# Side-chain swaps in a nanobody against a nuclear transport factor 2 family protein

The target is a nuclear transport factor 2 family protein from Parvularculaceae.

Target sequence: MPDAFTEILEALKRYYDGLYYGDAVLLESVFHPGAVYHTASGEKPLTYDMPAYMDVVRKRTAPAALGDAYGYDVESVRFAGADTAFAVLTCALMGKRFTDFLSFTRIRGEWRIAAKVFHYDLIEKES

Starting nanobody, numbered sequentially along the chain: QVQLQESGGGLVQAGGSLRLSCAASGQISSILFMGWFRQAPGKEREFVALISIRYGDTYYADSVQGRFTISRDNAETTVYLQMNSLKPEDTAVYYCAAYGLSRDRDVPANFYWGQGTQVTVSS

Predicted complex (target, then binder):
């Protein structure tokens, strides 16, 4: 238990780096293969399984290549027992400010995201 | 580069209290969390407490929950550990720690460490 918090922080960094650099291999390594991706922030709700989500990441221009500033915040981390955690991460990528609700499970000593449910607001450019 | 300056360690009898302080300086805008780990003789360094610098949420090891309180001074990027109801088992070197952002994909954690301050609890 004492090291679980630091393990979640490390997983969150890999998650963010996967997104920022468009590194689908790194990003996929942080997710459970059966994880859910879901948001209601667009015109219609969007759901992906992991293959579909990784395909989107591979095909788009990475935030790093767009010149997005590197950075995220970790708003909170909660634990339920030894093998369940919930993290709130915020970041600004691709003209959006994301608030990610990330549910984790620990299986055979490895923390992986089991669900990503998120909201975003559009960021208005300065003229 | 972040520098951490600890103070407040010492010798105290069981049941007593101590307060540790840690001030951060340097490139402090990248720091997400600050707090303490400890290392007793012959043991591995273990987590004690962390606080989110921006949001103020606190996290404690089970062994100190309810006895230790971590807090922050928003204006000076300083964190405090109030240690009450101290036990001989709390004897250790206490290290201030800060976790910050790193652009390097090969760095799985980016903790900065203080030099440590000795806390000794006599029975």
């Amino acid at each position: 238990m004492p090291d679980a918090f630091t393990e979640i922080l490390e997983a969150l960094k890999r998650y963010y780096d996967g997104l920022y650099y468009g590194d689908a291999v790194l990003l996929e390594s942080v997710f459970h293969p059966g994880a859910v991706y879901h948001t209601a922030s667009g015109e219609k709700p969007l759901t992906y399984d992991m293959p579909a989500y990784m395909d989107v990441v591979r095909k788009r221009t990475a935030p790093a290549a767009l010149g997005d500033a590197y950075g995220y915040d970790v708003e909170s981390v909660r634990f339920a027992g030894a093998d369940t955690a919930f993290a709130v991460l915020t970041c600004a990528l691709m003209g959006k400010r994301f608030t990610d609700f990330l549910s984790f499970t620990r299986i055979r000593g490895e923390w992986r995201i089991a669900a990503k449910v998120f909201h975003y607001d559009l960021i208005e450019k300065e003229s | 580069q972040v520098q951490l300056q600890e103070s407040g360690g010492g010798l105290v009898q069981a049941g007593g209290s101590l307060r540790l302080s840690c001030a951060a300086s340097g490139q402090i805008s990248s720091i997400l969390f600050m707090g303490w780990f400890r290392q007793a003789p012959g043991k591995e360094r273990e987590f004690v407490a962390l606080i989110s610098i921006r949001y103020g949420d606190t996290y404690y090891a089970d062994s100190v929950q309810g006895r230790f309180t971590i807090s922050r001074d928003n204006a000076e990027t300083t964190v405090y550990l109030q240690m009450n109801s101290l036990k001989p088992e709390d004897t250790a070197v206490y290290y201030c720690a800060a976790y910050g952002l790193s652009r390097d994909r090969d760095v799985p954690a980016n903790f900065y460490w203080g030099q440590g301050t000795q806390v000794t609890v006599s029975s």

Every structure and binding outcome here is a computed prediction, not a measurement.

## Trial 1: D57N

The binder's Asp57, in CDR2, only grazes Glu75 and Ser76 on a target strand. With D57N, predicted affinity increases relative to the starting design, and this variant becomes the current lead. Asn57 forms a hydrogen bond to the backbone of Glu75. Its amide can donate a hydrogen bond where a carboxylate cannot, and it removes a negative charge beside an acidic target residue. Either may contribute.

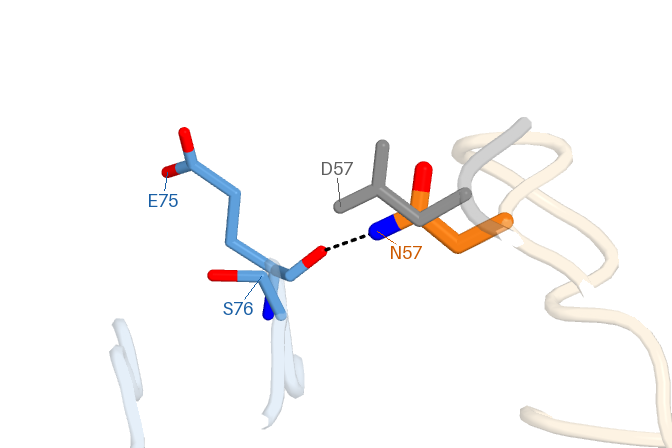
D57N beside target Glu75 and Ser76, with the old side chain in gray, the new one in orange and target residues in blue. Here and below, any dashes link polar atoms that lie close in one sampled model; the text follows the consensus of the predictions, so the two can differ.

## Trial 2: T58A

The neighboring CDR2 residue, Thr58, makes no lasting contact with the target. The predicted binding verdict for T58A is an improvement, and the current lead now carries D57N+T58A. Ala58 makes no lasting contact either, so the contacts do not explain the gain.

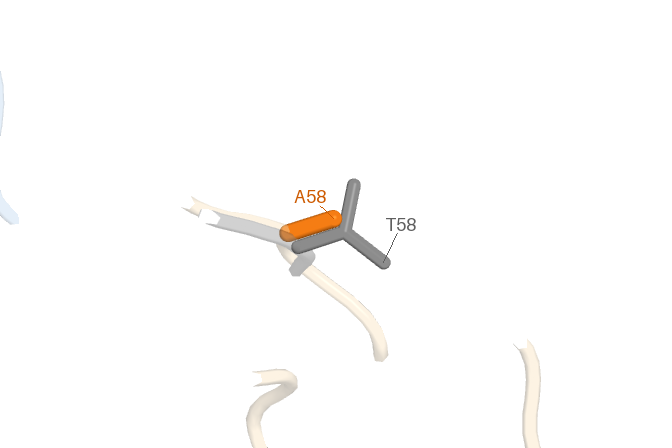
T58A, with no target residue near enough to be drawn.

## Trial 3: L101Y

Leu101 in the binder's CDR3 rests against the target loop formed by Tyr70, Gly71 and Tyr72. The L101Y variant is predicted to perform worse than the current lead and is set aside.

Tyr101 keeps those contacts, reaches target Lys13 and hydrogen-bonds to the Tyr72 backbone. Elsewhere, some contacts appear while others vanish, including binder Tyr59 against target Val77 and the bond from binder Tyr99 to the target's Leu9 backbone. The larger ring may shift the binder at a cost that its new contacts do not repay.

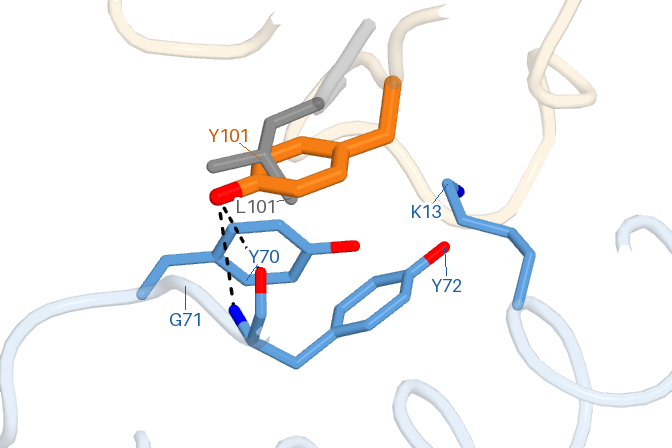
L101Y with target Lys13, Tyr70, Gly71 and Tyr72.

## Trial 4: L101D

This trial replaces the same leucine, lying against the target's Tyr70 to Tyr72 loop, with aspartate. Modeled binding under L101D is severely impaired, so Leu101 stays. Asp101 touches only Tyr70, and the backbones of binder Ser102 and Asp104 lose their hydrogen bonds to target Lys13. A short, charged side chain probably covers this aromatic patch poorly. Both swaps at this position point to a need for a medium-sized hydrophobic residue.

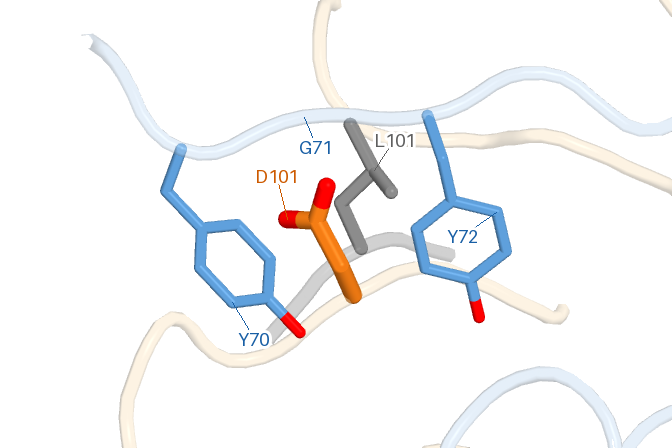
L101D with target Tyr70, Gly71 and Tyr72.

## Trial 5: Y99W

The binder's Tyr99, in CDR3, lies against Leu9 on a target helix and hydrogen-bonds to its backbone. With Y99W, predicted affinity roughly matches that of the current lead, which is retained. Trp99 loses the hydrogen bond but keeps the Leu9 contact and adds one with target Tyr72. The broader aromatic surface may compensate for the missing bond.

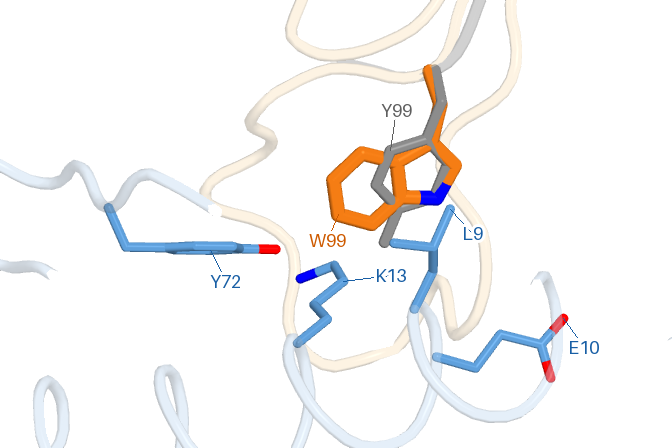
Y99W with target Leu9, Glu10, Lys13 and Tyr72.

## Trial 6: Y59W

Tyr59 in the binder's CDR2 bridges Phe5 on a target helix and Val77 on a strand, and hydrogen-bonds to the Val77 backbone. The computed verdict for Y59W is steady, and the current lead is unchanged. Trp59 preserves all these interactions and also touches target Ser76. Like tyrosine, tryptophan combines an aromatic ring with a hydrogen-bond donor, which probably lets it do the same job.

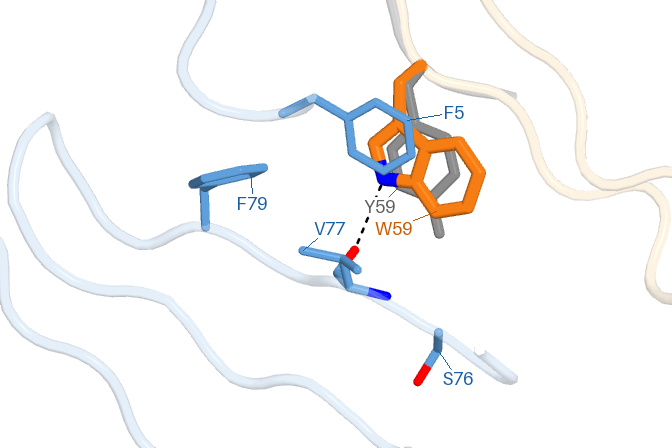
Y59W with target Phe5, Ser76, Val77 and Phe79.

## Trial 7: N110S

The binder's Asn110, late in CDR3, leans on Lys13 of the target helix. The N110S variant is predicted to perform on par with the current lead and is not adopted. Ser110 has no persistent target contact, while the backbone of binder Val107 gains a hydrogen bond to Lys13. The asparagine's contact appears either minor or easily replaced.

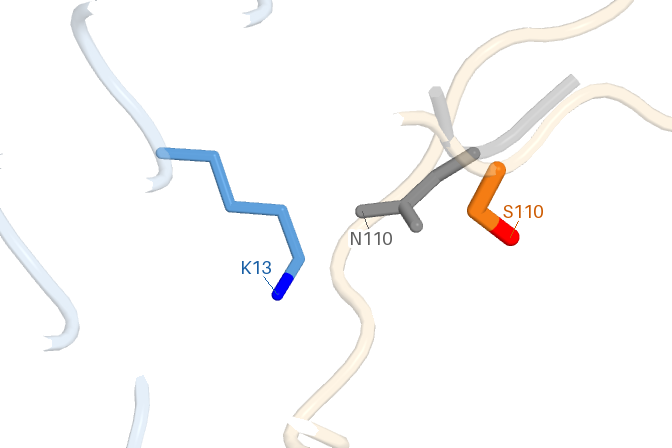
N110S beside target Lys13.

## Trial 8: R103T

Arg103 in the binder's CDR3 lies against target Tyr70, and its backbone hydrogen-bonds to target Tyr21. Predicted binding under R103T is strongly impaired, and the swap is dropped. Thr103 holds neither contact, and its neighbors Ser102 and Asp104 lose their backbone bonds to target Lys13. The loss of backbone interactions across three consecutive residues suggests that the branched threonine disturbs the shape of the loop.

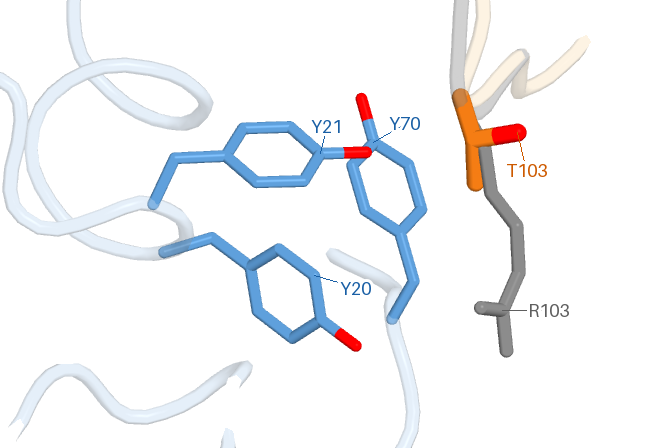
R103T with target Tyr20, Tyr21 and Tyr70.

## Trial 9: Y59I

Isoleucine replaces the binder's Tyr59, which contacts target Phe5 and Val77 and bonds to the Val77 backbone. With Y59I, predicted affinity falls far below that of the current lead, so tyrosine remains. Ile59 touches only Phe5. CDR3 also loses contacts, including the Asp104 backbone bond to target Lys13 and Arg105 against target Asp17. Hydrophobicity alone seems insufficient, since isoleucine is shorter than tyrosine and has no side-chain donor to offer the strand.

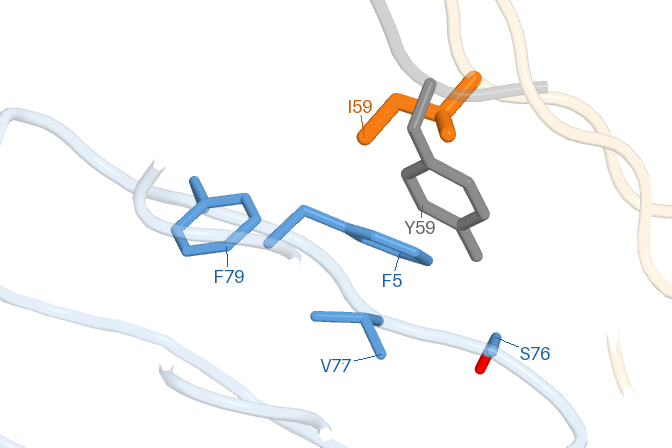
Y59I with target Phe5, Ser76, Val77 and Phe79.

## Trial 10: Y99R

Arginine takes the place of binder Tyr99, which rests on target Leu9 and bonds to its backbone. The predicted verdict for Y99R is much worse binding, and the current lead stands. The variant yields no reliable bound arrangement, so its contacts cannot be described. A positive charge may be poorly tolerated against Leu9 and near target Lys13, where both tyrosine and tryptophan fit.

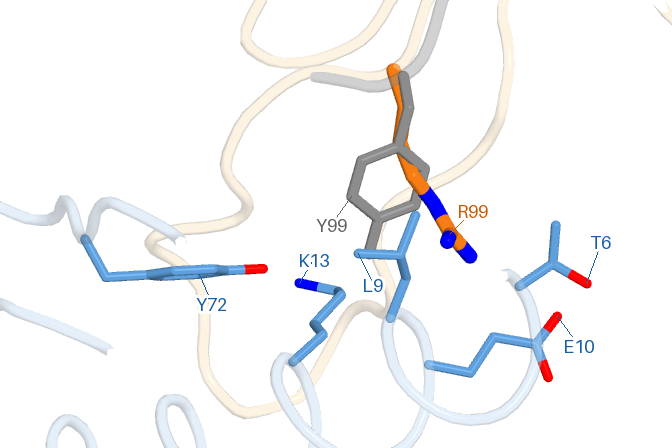
Y99R overlaid on the earlier design's pose, with target Thr6, Leu9, Glu10, Lys13 and Tyr72.

## Trial 11: S52T

The binder's Ser52, in CDR2, just brushes Val74 on the target strand. The S52T variant is predicted to perform far worse than the current lead and is discarded. Thr52 lightly touches Val74 and Glu75. Binder Arg54 and Tyr59 gain contacts with target Asp73 and Ser76, respectively, while binder Asn110 leaves target Lys13. These modest changes do not account for so large a drop, though the added methyl group could strain CDR2.

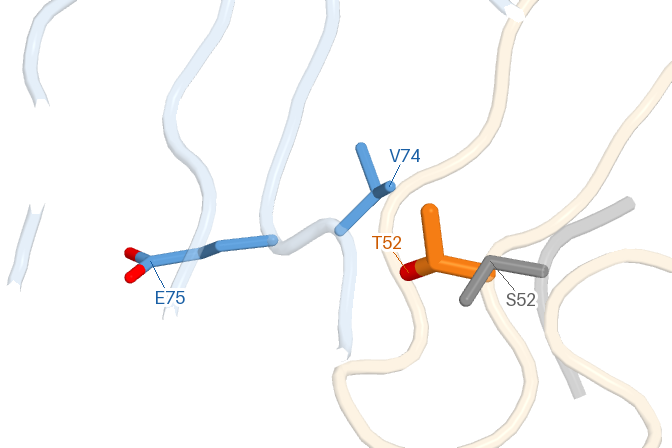
S52T with target Val74 and Glu75.

## Trial 12: R103P

Proline replaces the binder's Arg103, which contacts target Tyr70 and bonds through its backbone to target Tyr21. Modeled binding under R103P is preserved, and with no clear gain the current lead keeps arginine. Pro103 retains both interactions, so the positive charge appears dispensable. Set beside the threonine result, this suggests that the position needs a residue that holds the backbone in place while still touching Tyr70.

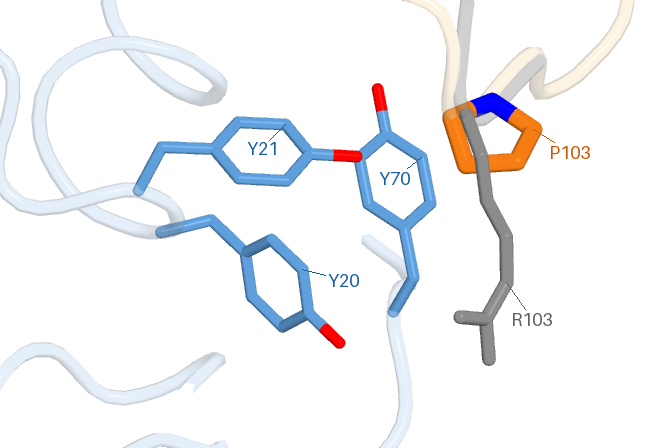
R103P with target Tyr20, Tyr21 and Tyr70.

## Trial 13: P108K

Pro108 in the binder's CDR3 makes only glancing contact with Glu10 and Lys13 on the target helix. With P108K, predicted affinity increases, and D57N+T58A+P108K becomes the current lead.

Lys108 forms a salt bridge with Glu10. Binder Val107 settles against Glu10 and Lys13, and binder Tyr55 gains a hydrogen bond to target Asp73, although binder Arg105 loses contact with target Asp17. The new charge pair is the likeliest source of the gain, and removing proline may also help the loop adjust.

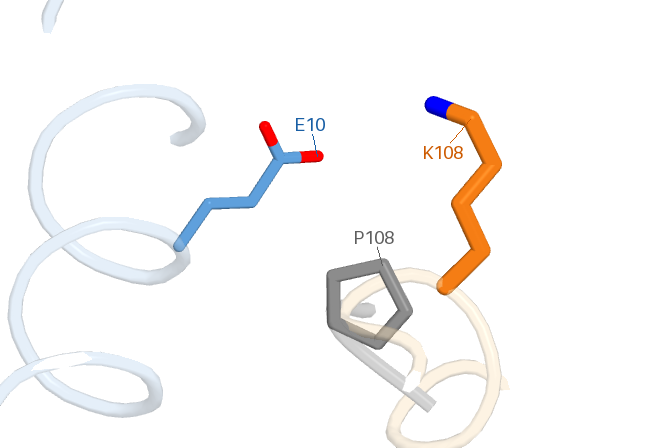
P108K beside target Glu10, with the previous binder overlaid on the new pose.

## Trial 14: Y99R

Y99R is now tested alongside Lys108, again replacing the binder tyrosine that contacts and hydrogen-bonds to target Leu9. The computed verdict is a large loss of binding, and Tyr99 is kept. Once more, no dependable pose emerges. The new salt bridge does not rescue arginine, which supports the inference that this site prefers an uncharged aromatic residue.

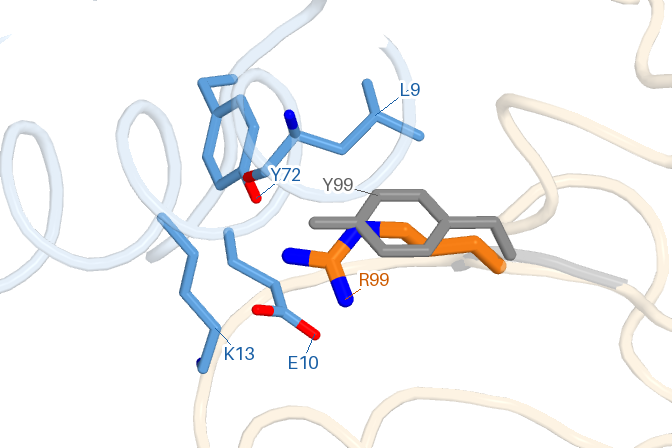
Y99R overlaid on the earlier design's pose, with target Leu9, Glu10, Lys13 and Tyr72.

## Trial 15: Y59K

Lysine replaces binder Tyr59, the ring that spans target Phe5 and Val77 and bonds to the Val77 backbone. The Y59K variant is predicted to perform much worse than the current lead and is not carried forward. Lys59 keeps the hydrogen bond and the Phe5 contact but no longer packs against Val77. Binder Phe47 and Tyr55 also lose contact with target Thr6 and Val74, respectively. A donor on a slender, charged chain seems a poor substitute for one on a ring.

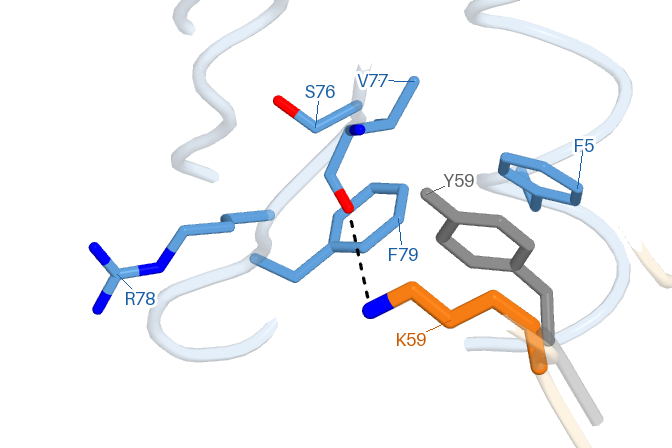
Y59K with target Phe5, Ser76, Val77, Arg78 and Phe79.

## Trial 16: Y59F

This swap removes only the hydroxyl from binder Tyr59, which touches target Phe5 and Val77 and bonds to the Val77 backbone. Predicted binding under Y59F is impaired, and the current lead holds. Phe59 still lies against both residues but loses the hydrogen bond, and the same Phe47 and Tyr55 contacts disappear as with lysine. The penalty is milder than for isoleucine or lysine, suggesting that the ring does much of the work and the donor adds to it.

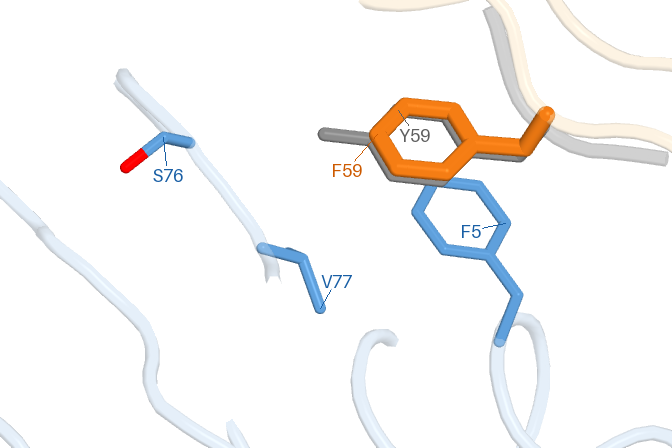
Y59F with target Phe5, Ser76 and Val77.

## Trial 17: N57D

This trial restores aspartate in place of binder Asn57, which hydrogen-bonds to the backbone of target Glu75. With N57D, predicted affinity is about level with that of the current lead, which keeps Asn57. Asp57 loses the bond and only skims Glu75 and Ser76, while binder Leu32 and Tyr55 lose contact with target Tyr72 and Val74, respectively. The advantage of asparagine in the first trial therefore appears to depend on the surrounding sequence, and the contacts do not show why.

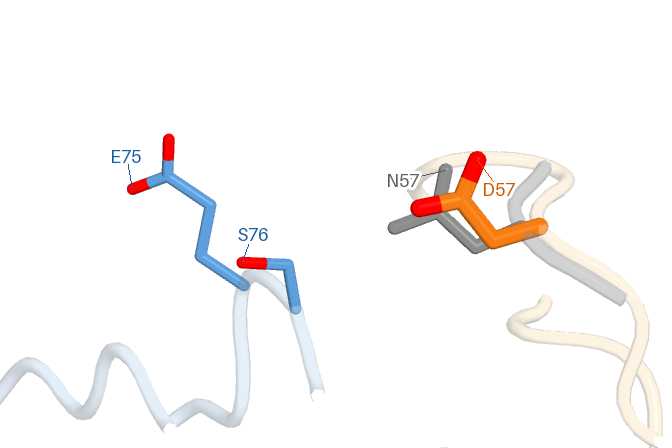
N57D with target Glu75 and Ser76.

## The resulting design

The best design overall is D57N+T58A+P108K. It is predicted to bind far better than the starting nanobody, and its interface is modeled with confidence.

Final sequence: QVQLQESGGGLVQAGGSLRLSCAASGQISSILFMGWFRQAPGKEREFVALISIRYGNAYYADSVQGRFTISRDNAETTVYLQMNSLKPEDTAVYYCAAYGLSRDRDVKANFYWGQGTQVTVSS

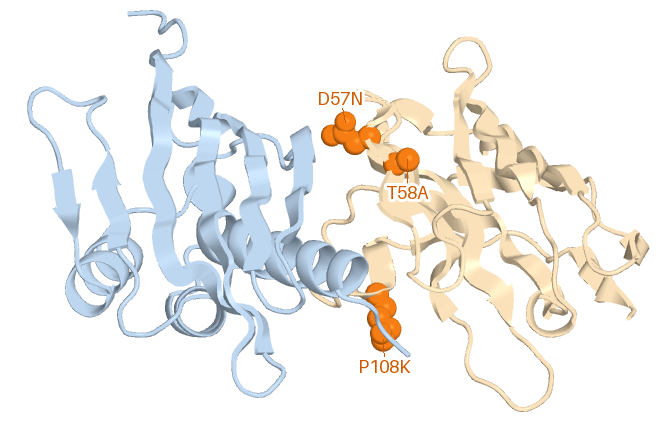
The final complex, with the target in pale blue, the binder in pale orange and side chains that differ from the start as orange spheres.

## What the predictions favor against this target

The predictions favor hydrophobic cover for the target's Phe5, Leu9, Tyr70, Tyr72, Val74 and Val77. Binder position 59 does best with an aromatic ring bearing a donor for the Val77 backbone, either tyrosine or tryptophan. Position 99 accepts the same two residues against Leu9, and position 101 prefers leucine to tyrosine or aspartate. The binder's Leu32, Phe33, Phe37, Phe47, Leu50, Tyr55 and Phe111 add further packing, although none is varied here.

Polar interactions complete the modeled interface. The backbone of binder residues 102 to 104 bonds to target Lys13, Tyr21 and Tyr70, and either arginine or proline at 103 supports this arrangement. Lysine at 108 is favored opposite target Glu10, alongside the untested salt bridges from binder Arg54 to target Asp73 and binder Arg105 to target Asp23. Alanine at 58 helps for no evident reason, asparagine at 57 helps in only one of two settings, and position 110 tolerates serine.

The predictions argue against the charged residues tried at hydrophobic sites (Lys59, Arg99 and Asp101), against losing the ring or donor at 59, and against threonine at 52 or 103. They also give no reason to pursue extra contacts for their own sake, since a larger side chain can touch more of this target and still be predicted to bind less well.